# A nanobody against a bacterial alpha-L-rhamnosidase C-terminal domain-containing protein

The starting design is a 113-residue nanobody that finds no convincing way to sit on its target, a bacterial alpha-L-rhamnosidase C-terminal domain-containing protein. All structures and binding effects here are computed, not measured.

Target sequence: MVRRSHTYVLALNELWSGEFESEPYEVSWAGEALIFVRTLWSEGLETAQARVQISPDGVHWCDEGSIVELVPAPGMTFQRVDRFGGWLRLAGTLPAGASVKAIAYVVAKE

Starting design: EVQLVESGGGVVQPGGSLRLSCVASRIIDSLDTAAWYRQTPGNQRDWLATILNEDIKFYADSVKGRFTVSRDNAKNTVYLQMNSLRPEDTALYYCRDFWDGYWGQGTLVTVSS

Folding the sequences together gives this model.
Amino acid sequence: MVRRSHTYVLALNELWSGEFESEPYEVSWAGEALIFVRTLWSEGLETAQARVQISPDGVHWCDEGSIVELVPAPGMTFQRVDRFGGWLRLAGTLPAGASVKAIAYVVAKE
Amino acid sequence: EVQLVESGGGVVQPGGSLRLSCVASRIIDSLDTAAWYRQTPGNQRDWLATILNEDIKFYADSVKGRFTVSRDNAKNTVYLQMNSLRPEDTALYYCRDFWDGYWGQGTLVTVSS
Repeated sequence: MVRRSHTYVLALNELWSGEFESEPYEVSWAGEALIFVRTLWSEGLETAQARVQISPDGVHWCDEGSIVELVPAPGMTFQRVDRFGGWLRLAGTLPAGASVKAIAYVVAKE
Repeated sequence: EVQLVESGGGVVQPGGSLRLSCVASRIIDSLDTAAWYRQTPGNQRDWLATILNEDIKFYADSVKGRFTVSRDNAKNTVYLQMNSLRPEDTALYYCRDFWDGYWGQGTLVTVSS
């Protein structure tokens, strides 16, 4: 039996600077996920990280421990996560003077 | 244990086309989130294209408009259609499964007159 997968948009052409967070998604049905971040445009960015966060309710968040590296445009990075529950999102803090326009996806699989 | 097998490489003239295939040989019950890379001697692998699903595909600028990634879930296969090939496209082409992190052994594409 083929395991189902679904792709959610965590960010669509979103400008990140300072503290940022993506859209959250409820993914308790899934056992594994891939999180992709594509950097469309960047300014003042050398390296930075988006932290993978989990939540039981979509409101209160903990760091899951995984990160997705953010690289200068043009770039794309990813991270695998499993053993999450409830909700997933990305969050982070960019250095002063840095900004990124990003597209981010999560591909969740049963 | 799990192997990806690329095929479809060969020798082609500039302006020609090839379609590469990538199939999981044994354990993977589906190859759905995948990417294509290529490598020339002495260089790191260059990312070319990623498919998340039939609606969400990404391409490197160097191949955008010329290469198309697709998949056929019934055949457990991911394809790379390469059109308008150029001598600089000569390389060993690899597919990658993102879920388990496997690479294939590569298929050689040579573009020369």

Residues are numbered sequentially along each chain, without antibody numbering. Substituted positions are always the binder's, and the residues they touch are the target's. Each mutant is built on the running best and compared with it.

## CDR2 and CDR1

What does Y59W do in CDR2, where the uncertain pose leaves Y59 with no assignable contacts?

Result: Computed binding goes up, and this mutant becomes the running best. The nanobody now has a defined pose, with W59 just grazing the target's R38. So light a touch does not explain the gain.

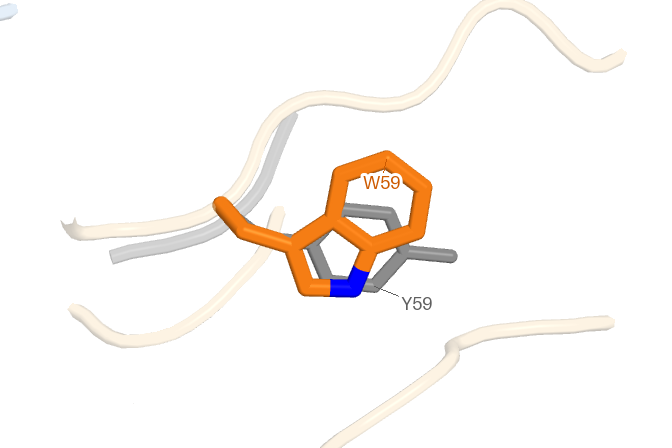
Y59W, with the old side chain in gray and the new in orange; target residues, blue in these close-ups, are too distant to appear here. Dashes in these pictures mark polar contacts in a single prediction; the text counts only contacts that most of the models share.

What happens with T50L/N53I? T50 rests against M76, while N53 hydrogen-bonds to S5 and T7 and lies against S5, H6 and V107.

Result: Predicted binding is much weaker, and the pose becomes unreliable. Isoleucine cannot make asparagine's side-chain hydrogen bonds, and leucine may crowd M76. Either could be responsible.

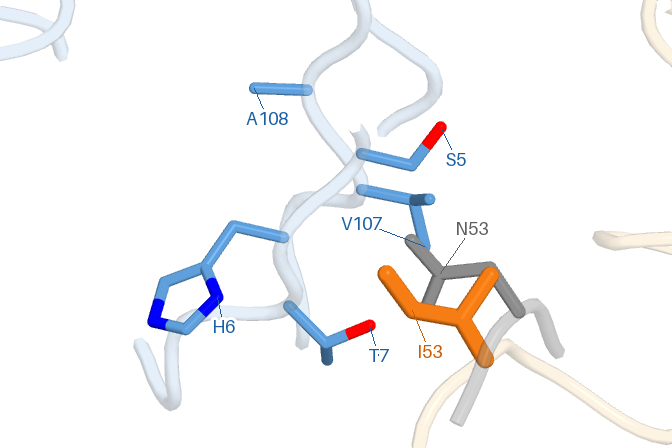
N53I beside the target's S5, H6, T7 and V107.

How does D32E/T33V fare in CDR1, where D32 only brushes S5 and K109, and T33 sits against L34 and F36?

Result: The modelled interaction gets stronger, and both substitutions are carried forward. E32 hydrogen-bonds to S5, and V33 adds V107 to its neighbors. Meanwhile the binder's N53 lets go of S5, and its E54 loses a hydrogen bond to H6. Glutamate's longer reach and valine's methyl in place of a hydroxyl, on a greasy patch, could both help.

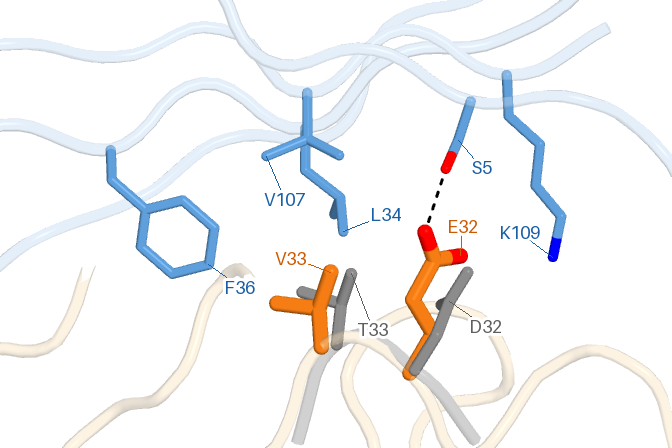
D32E and T33V with the target's S5, L34, F36, V107 and K109.

What about N53T/D55G/I56F? N53 hydrogen-bonds to T7, D55 has no lasting contact, and I56 leans on T7 and Y105.

Result: The trio is predicted to improve binding and joins the running best. T53 keeps the bond to T7, and the larger F56 also reaches V9. Elsewhere, the binder's E32 forms a salt bridge with K109, its W47 meets R38, and its E54 regains the bond to H6. The whole interface seems to settle, perhaps helped by glycine's flexibility, but no single substitution can claim the gain.

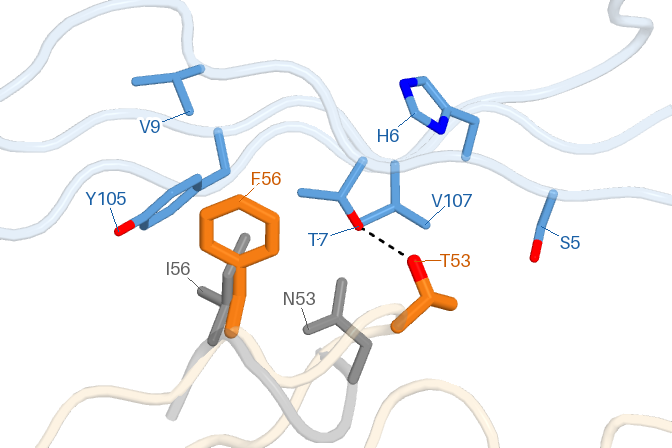
N53T and I56F near the target's S5, H6, T7, V9 and Y105.

## CDR2 along the target's strands

How does L52G/F56R/F58Y compare? L52 touches F36, Y105 and V107; F56 covers T7, V9 and Y105; and F58 contacts F36, R38, M76 and Y105.

Result: Computed binding goes down sharply, leaving no trustworthy pose. All three residues meet the ring of the target's Y105. Removing one side chain, charging another and adding a hydroxyl to the third probably dismantles a nonpolar cluster.

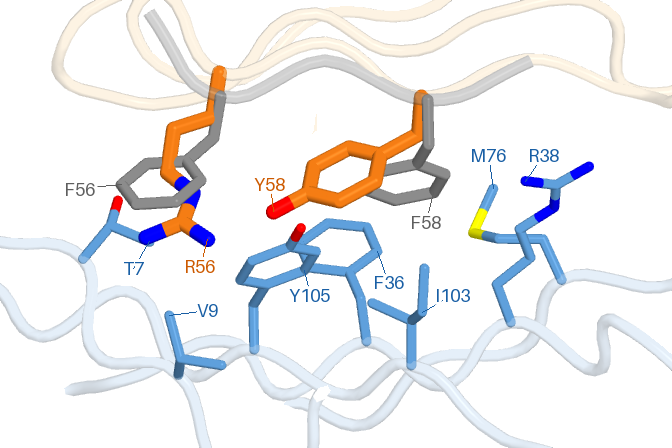
F56R and F58Y, laid onto the earlier design's pose, with the target's T7, V9, F36, R38, M76 and Y105.

What does T53S do to a residue that hydrogen-bonds to T7?

Result: Predicted binding is weaker. S53 still bonds to T7 and even adds a bond through its backbone, so the contacts do not explain the loss. Threonine's methyl may help hold the loop in shape.

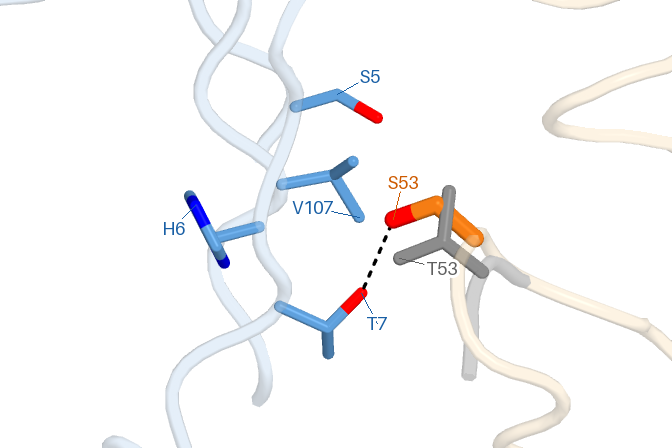
T53S next to the target's S5, H6, T7 and V107.

What does F58Y do alone, on the ring that touches F36, R38, M76 and Y105?

Result: The modelled interaction gets much weaker. Y58 keeps three of those partners but loses F36. The added hydroxyl probably finds neither room nor a good polar partner, and shifts the ring.

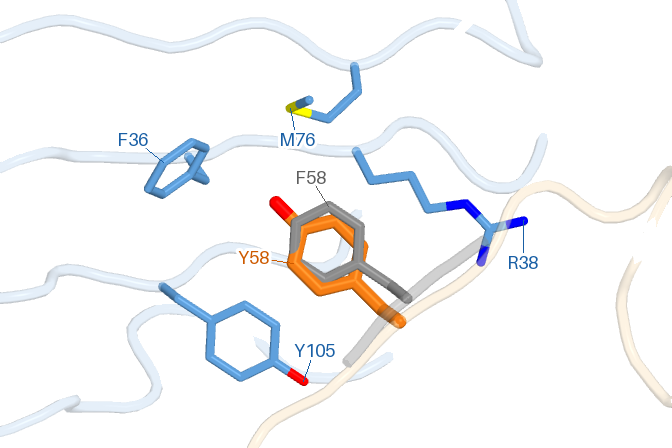
F58Y among the target's F36, R38, M76 and Y105.

## CDR1 and CDR3 near the target's K109

What follows from E32R/L52T? The binder's E32 hydrogen-bonds to S5 and pairs with K109, while L52 nestles against F36, Y105 and V107.

Result: This pair is predicted to impair binding severely, and no clear pose survives. Arginine would bring a positive charge toward a lysine, and threonine offers less nonpolar surface than leucine. Both are plausible causes.

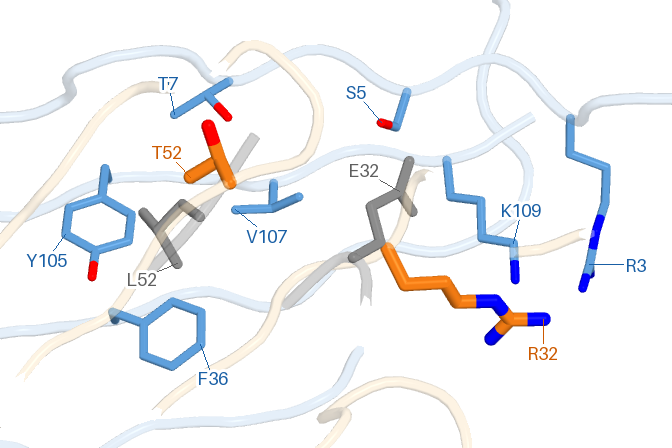
E32R and L52T with the target's S5, F36, Y105, V107 and K109.

How does W99Y work out in CDR3, where W99 spreads across the target's E32, A33, L34, V107 and K109?

Result: Computed binding goes down steeply, and the nanobody's placement becomes uncertain. Being aromatic is evidently not enough here. Tryptophan's broad double ring may cover this patch in a way that a single ring with a polar tip cannot.

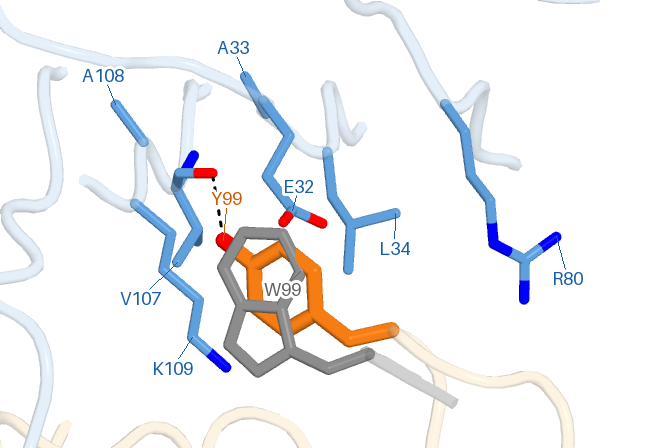
W99Y facing the target's E32, A33, L34, V107 and K109.

What about E32Q, which puts an amide on the binder residue that bonds to S5 and K109?

Result: Predicted binding is far weaker. Q32 loses both partners and hydrogen-bonds to the backbone of R3 instead, while the binder's W99 picks up A108. Glutamine is nearly the same size as glutamate, so the negative charge facing K109 is probably what matters.

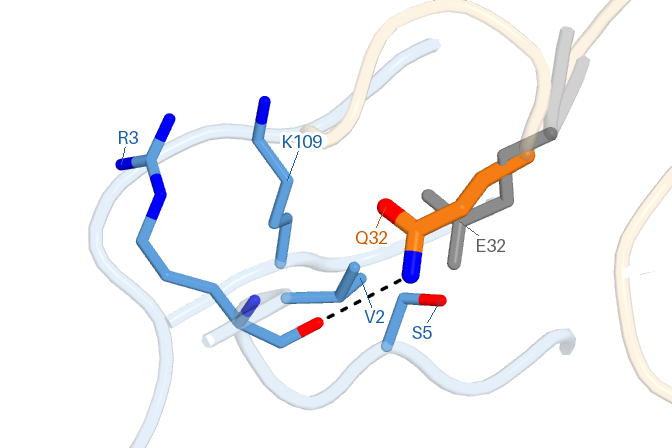
E32Q near the target's V2, R3, S5 and K109.

## The two sides of CDR2

What does F56V/W59Y do? F56 lies over T7, V9 and Y105, and W59 hydrogen-bonds to R38 through its backbone.

Result: Computed binding is about unchanged, and the running best stays. V56 touches only Y105, while Y59 keeps the backbone bond, which needs no particular side chain. Unless the two effects cancel, neither large ring is essential at this stage.

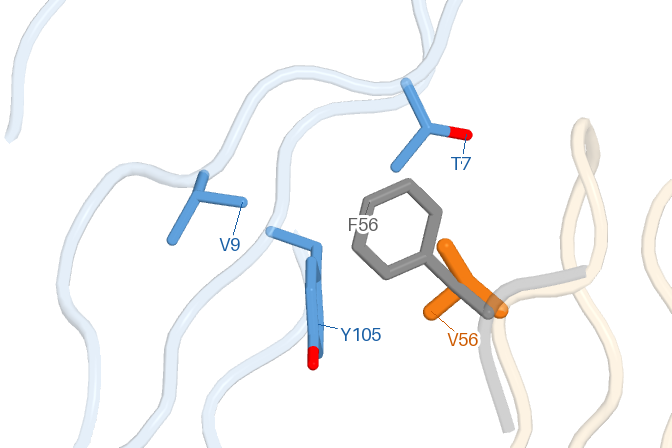
F56V beside the target's T7, V9 and Y105.

And T53N/W59Y, which restores two starting residues where T53 bonds to T7 and the backbone of W59 to R38?

Result: The modelled interaction gets considerably weaker. N53 bonds to S5 and T7 and touches H6, and Y59 keeps its backbone bond, but the binder's F58 loses F36 and R38. Since W59Y was tolerated alongside F56V, suspicion falls on asparagine, which may gain its local bonds by pulling CDR2 out of position.

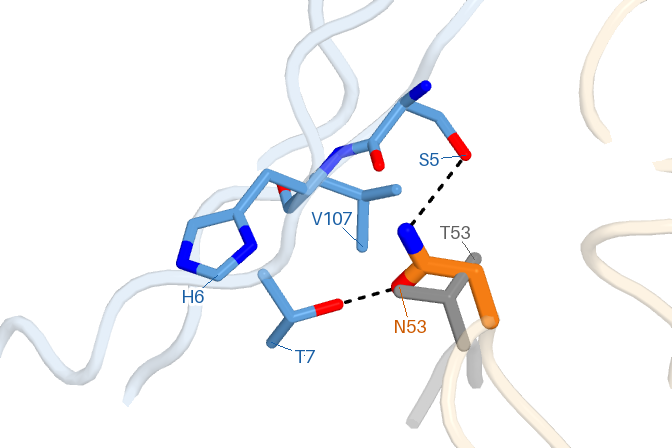
T53N with the target's S5, H6, T7 and V107.

## Across the three loops

How does D29W/W59E/W99D fare? D29 skims the target's V2, W59 has its backbone bond to R38, and W99 covers the target's E32, A33, L34, V107 and K109.

Result: Computed binding goes down a long way, with no dependable pose. Aspartate at 99 gives up the large ring and would put a negative charge near the target's E32. That is a likely cause, though the other substitutions may contribute.

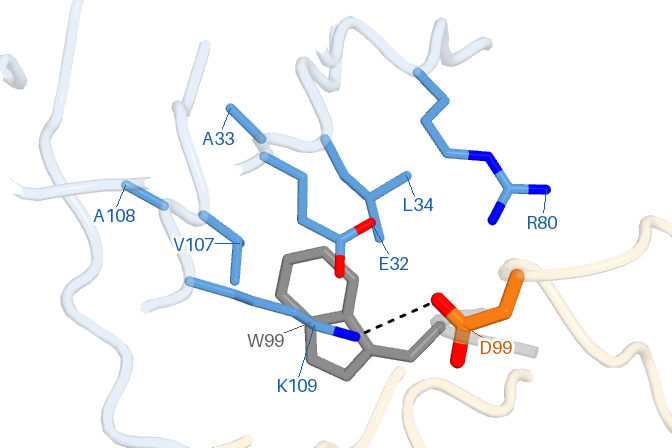
W99D opposite the target's E32, A33, L34, V107 and K109.

What happens with E32Y/E54T/W99Q? The binder's E32 holds S5 and K109, E54 lies against H6 and bonds to it and to the T7 backbone, and W99 covers the patch around L34.

Result: Predicted binding is much weaker, and the pose is unresolved. The mutant gives up both the charge at 32 and the tryptophan at 99, each costly to replace alone, so it says little about E54T.

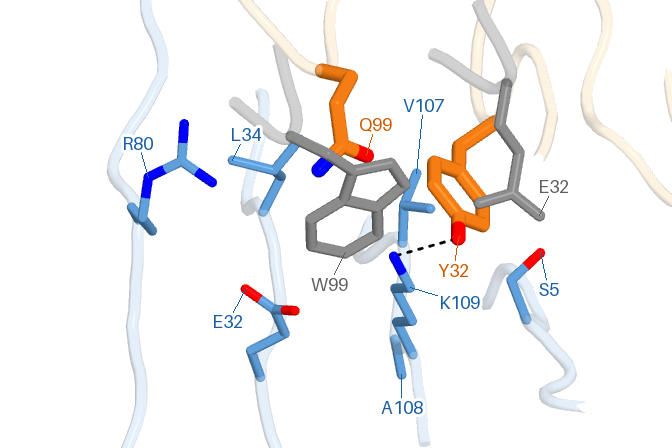
E32Y and W99Q with the target's S5, E32, L34, V107 and K109.

What about L52A/F56R, where L52 meets F36, Y105 and V107, and F56 meets T7, V9 and Y105?

Result: The modelled interaction gets far weaker, with no settled placement. Alanine probably leaves a gap, and arginine brings charge to a largely nonpolar surface. Valine's earlier showing at 56 suggests that losing the ring is not the whole explanation.

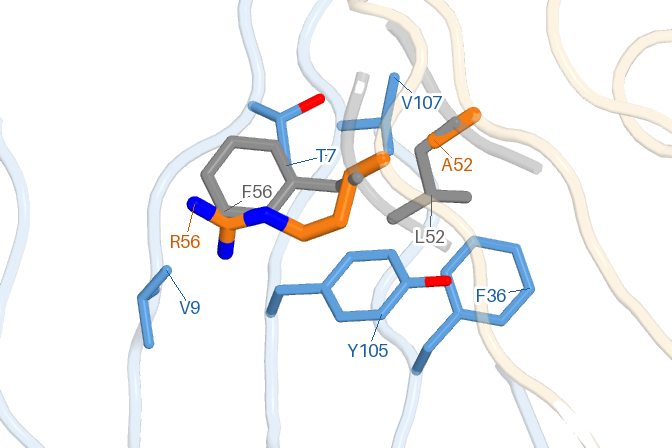
L52A and F56R near the target's T7, V9, F36, Y105 and V107.

How does V33T/F56I compare? It returns the starting residues to V33, which touches L34, F36 and V107, and F56, which touches T7, V9 and Y105.

Result: It is predicted to impair binding greatly, and the pose becomes doubtful. With valine tolerated at 56, the likelier cause is threonine's hydroxyl on a hydrophobic patch. Yet an earlier design held a pose with both T33 and I56, so the surrounding residues seem to matter too.

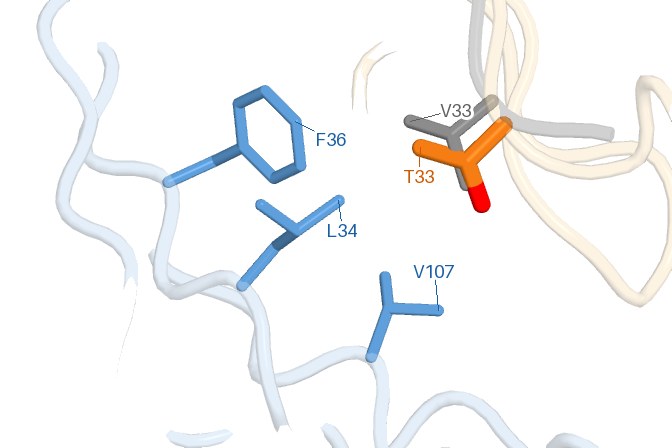
V33T against the target's L34, F36 and V107.

## CDR3 and its neighbors

What does F98L/W99F do? F98 contacts L34, F36, M76 and F78, with a backbone hydrogen bond to R80, and W99 spans the target's E32, A33, L34, V107 and K109.

Result: Computed binding goes down heavily. F99 retains tryptophan's partners and adds a backbone bond to R80, but L98 keeps only F36 and its own backbone bond. The binder's E32 loses its hydrogen bond to S5, and its W47 and D61 lose R38. Like charges also approach: binder R96 near target R80, and binder D100 near target E32. The smaller side chains appear to let the whole nanobody shift.

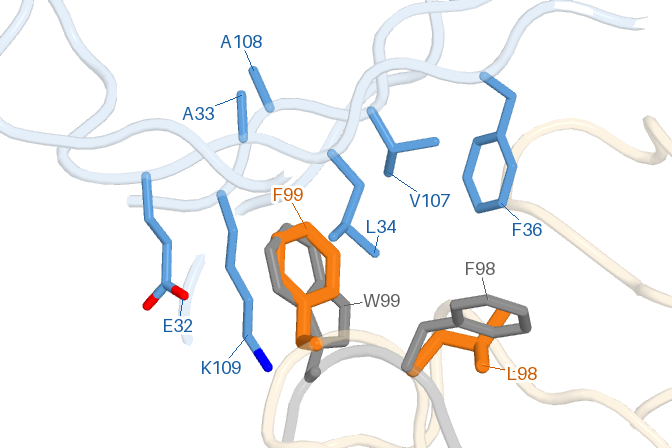
F98L and W99F with the target's E32, A33, L34, F36, V107 and K109.

What about L52I/F98L, with L52 against F36, Y105 and V107, and F98 against L34, F36, M76 and F78 and bonded to R80?

Result: Predicted binding is far weaker, and no firm pose emerges. Both substitutions stay hydrophobic, which suggests that shape matters around the target's F36. Isoleucine branches closer to the backbone than leucine, and leucine lacks phenylalanine's flat reach.

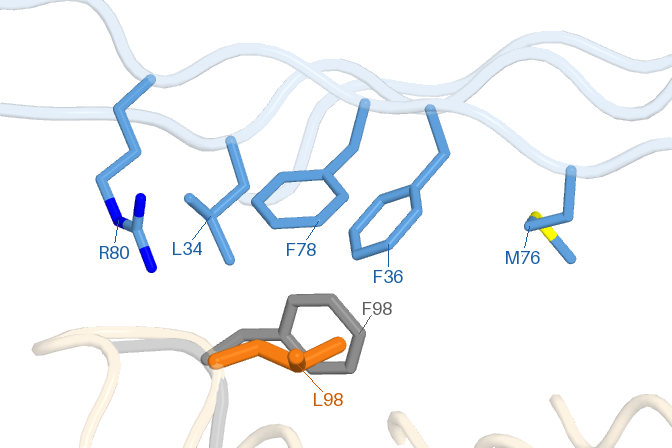
F98L among the target's L34, F36, M76, F78 and R80.

How does E54K/F98Y/W99Y fare? E54 bonds to H6 and the T7 backbone, F98 sits among L34, F36, M76 and F78, and W99 stretches from the target's E32 to K109.

Result: The modelled interaction gets much weaker, and the pose cannot be trusted. W99Y was already costly alone, so the charge reversal at 54 and the hydroxyl at 98 cannot be judged separately.

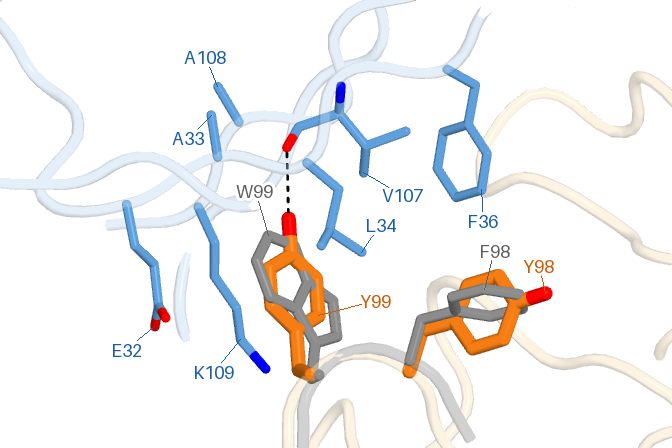
F98Y and W99Y facing the target's E32, A33, L34, F36, V107 and K109.

## The whole interface

The overall best design carries D32E/T33V/N53T/D55G/I56F/Y59W. Its predicted binding is far stronger than the starting design's, though the modelled interface is only moderately certain.

Final design: EVQLVESGGGVVQPGGSLRLSCVASRIIDSLEVAAWYRQTPGNQRDWLATILTEGFKFWADSVKGRFTVSRDNAKNTVYLQMNSLRPEDTALYYCRDFWDGYWGQGTLVTVSS

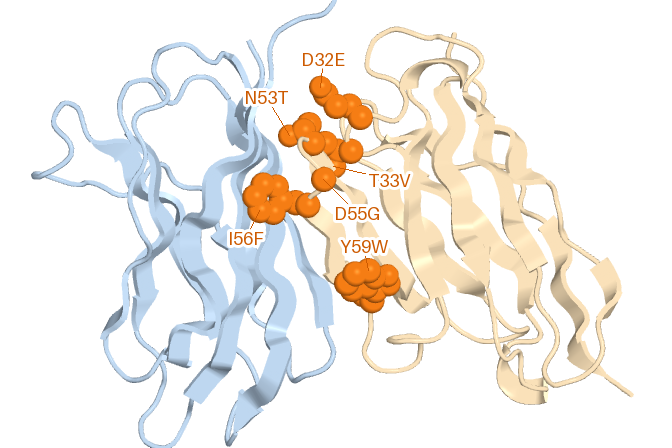
The final complex, with the target in pale blue, the binder in pale orange and the side chains that differ from the start as orange spheres.

## What this target wants from a binder

The predictions favor closely fitted nonpolar side chains on the strand surface formed by the target's L34, F36, M76, F78, Y105 and V107. The binder supplies V33, L52, F58, F98 and W99. Single substitutions support phenylalanine at 58 and tryptophan at 99, while the case for the others rests on combined mutants and their contacts.

Around that core, the models favor a negative charge at binder position 32, facing K109, and threonine at 53, bonding to T7. The binder's E54 holds H6 and T7, its W47 and D61 engage R38, and its R96 rests on F78, though none of these four was tested alone. Positions 56 and 59 look more forgiving, accepting valine and tyrosine together.

The predictions argue against adding hydroxyls or charges to the core, shrinking its side chains, and neutralizing or reversing the charge at 32. They also warn against chasing hydrogen bonds: serine and asparagine at 53 both add some, yet appear in mutants with weaker computed binding.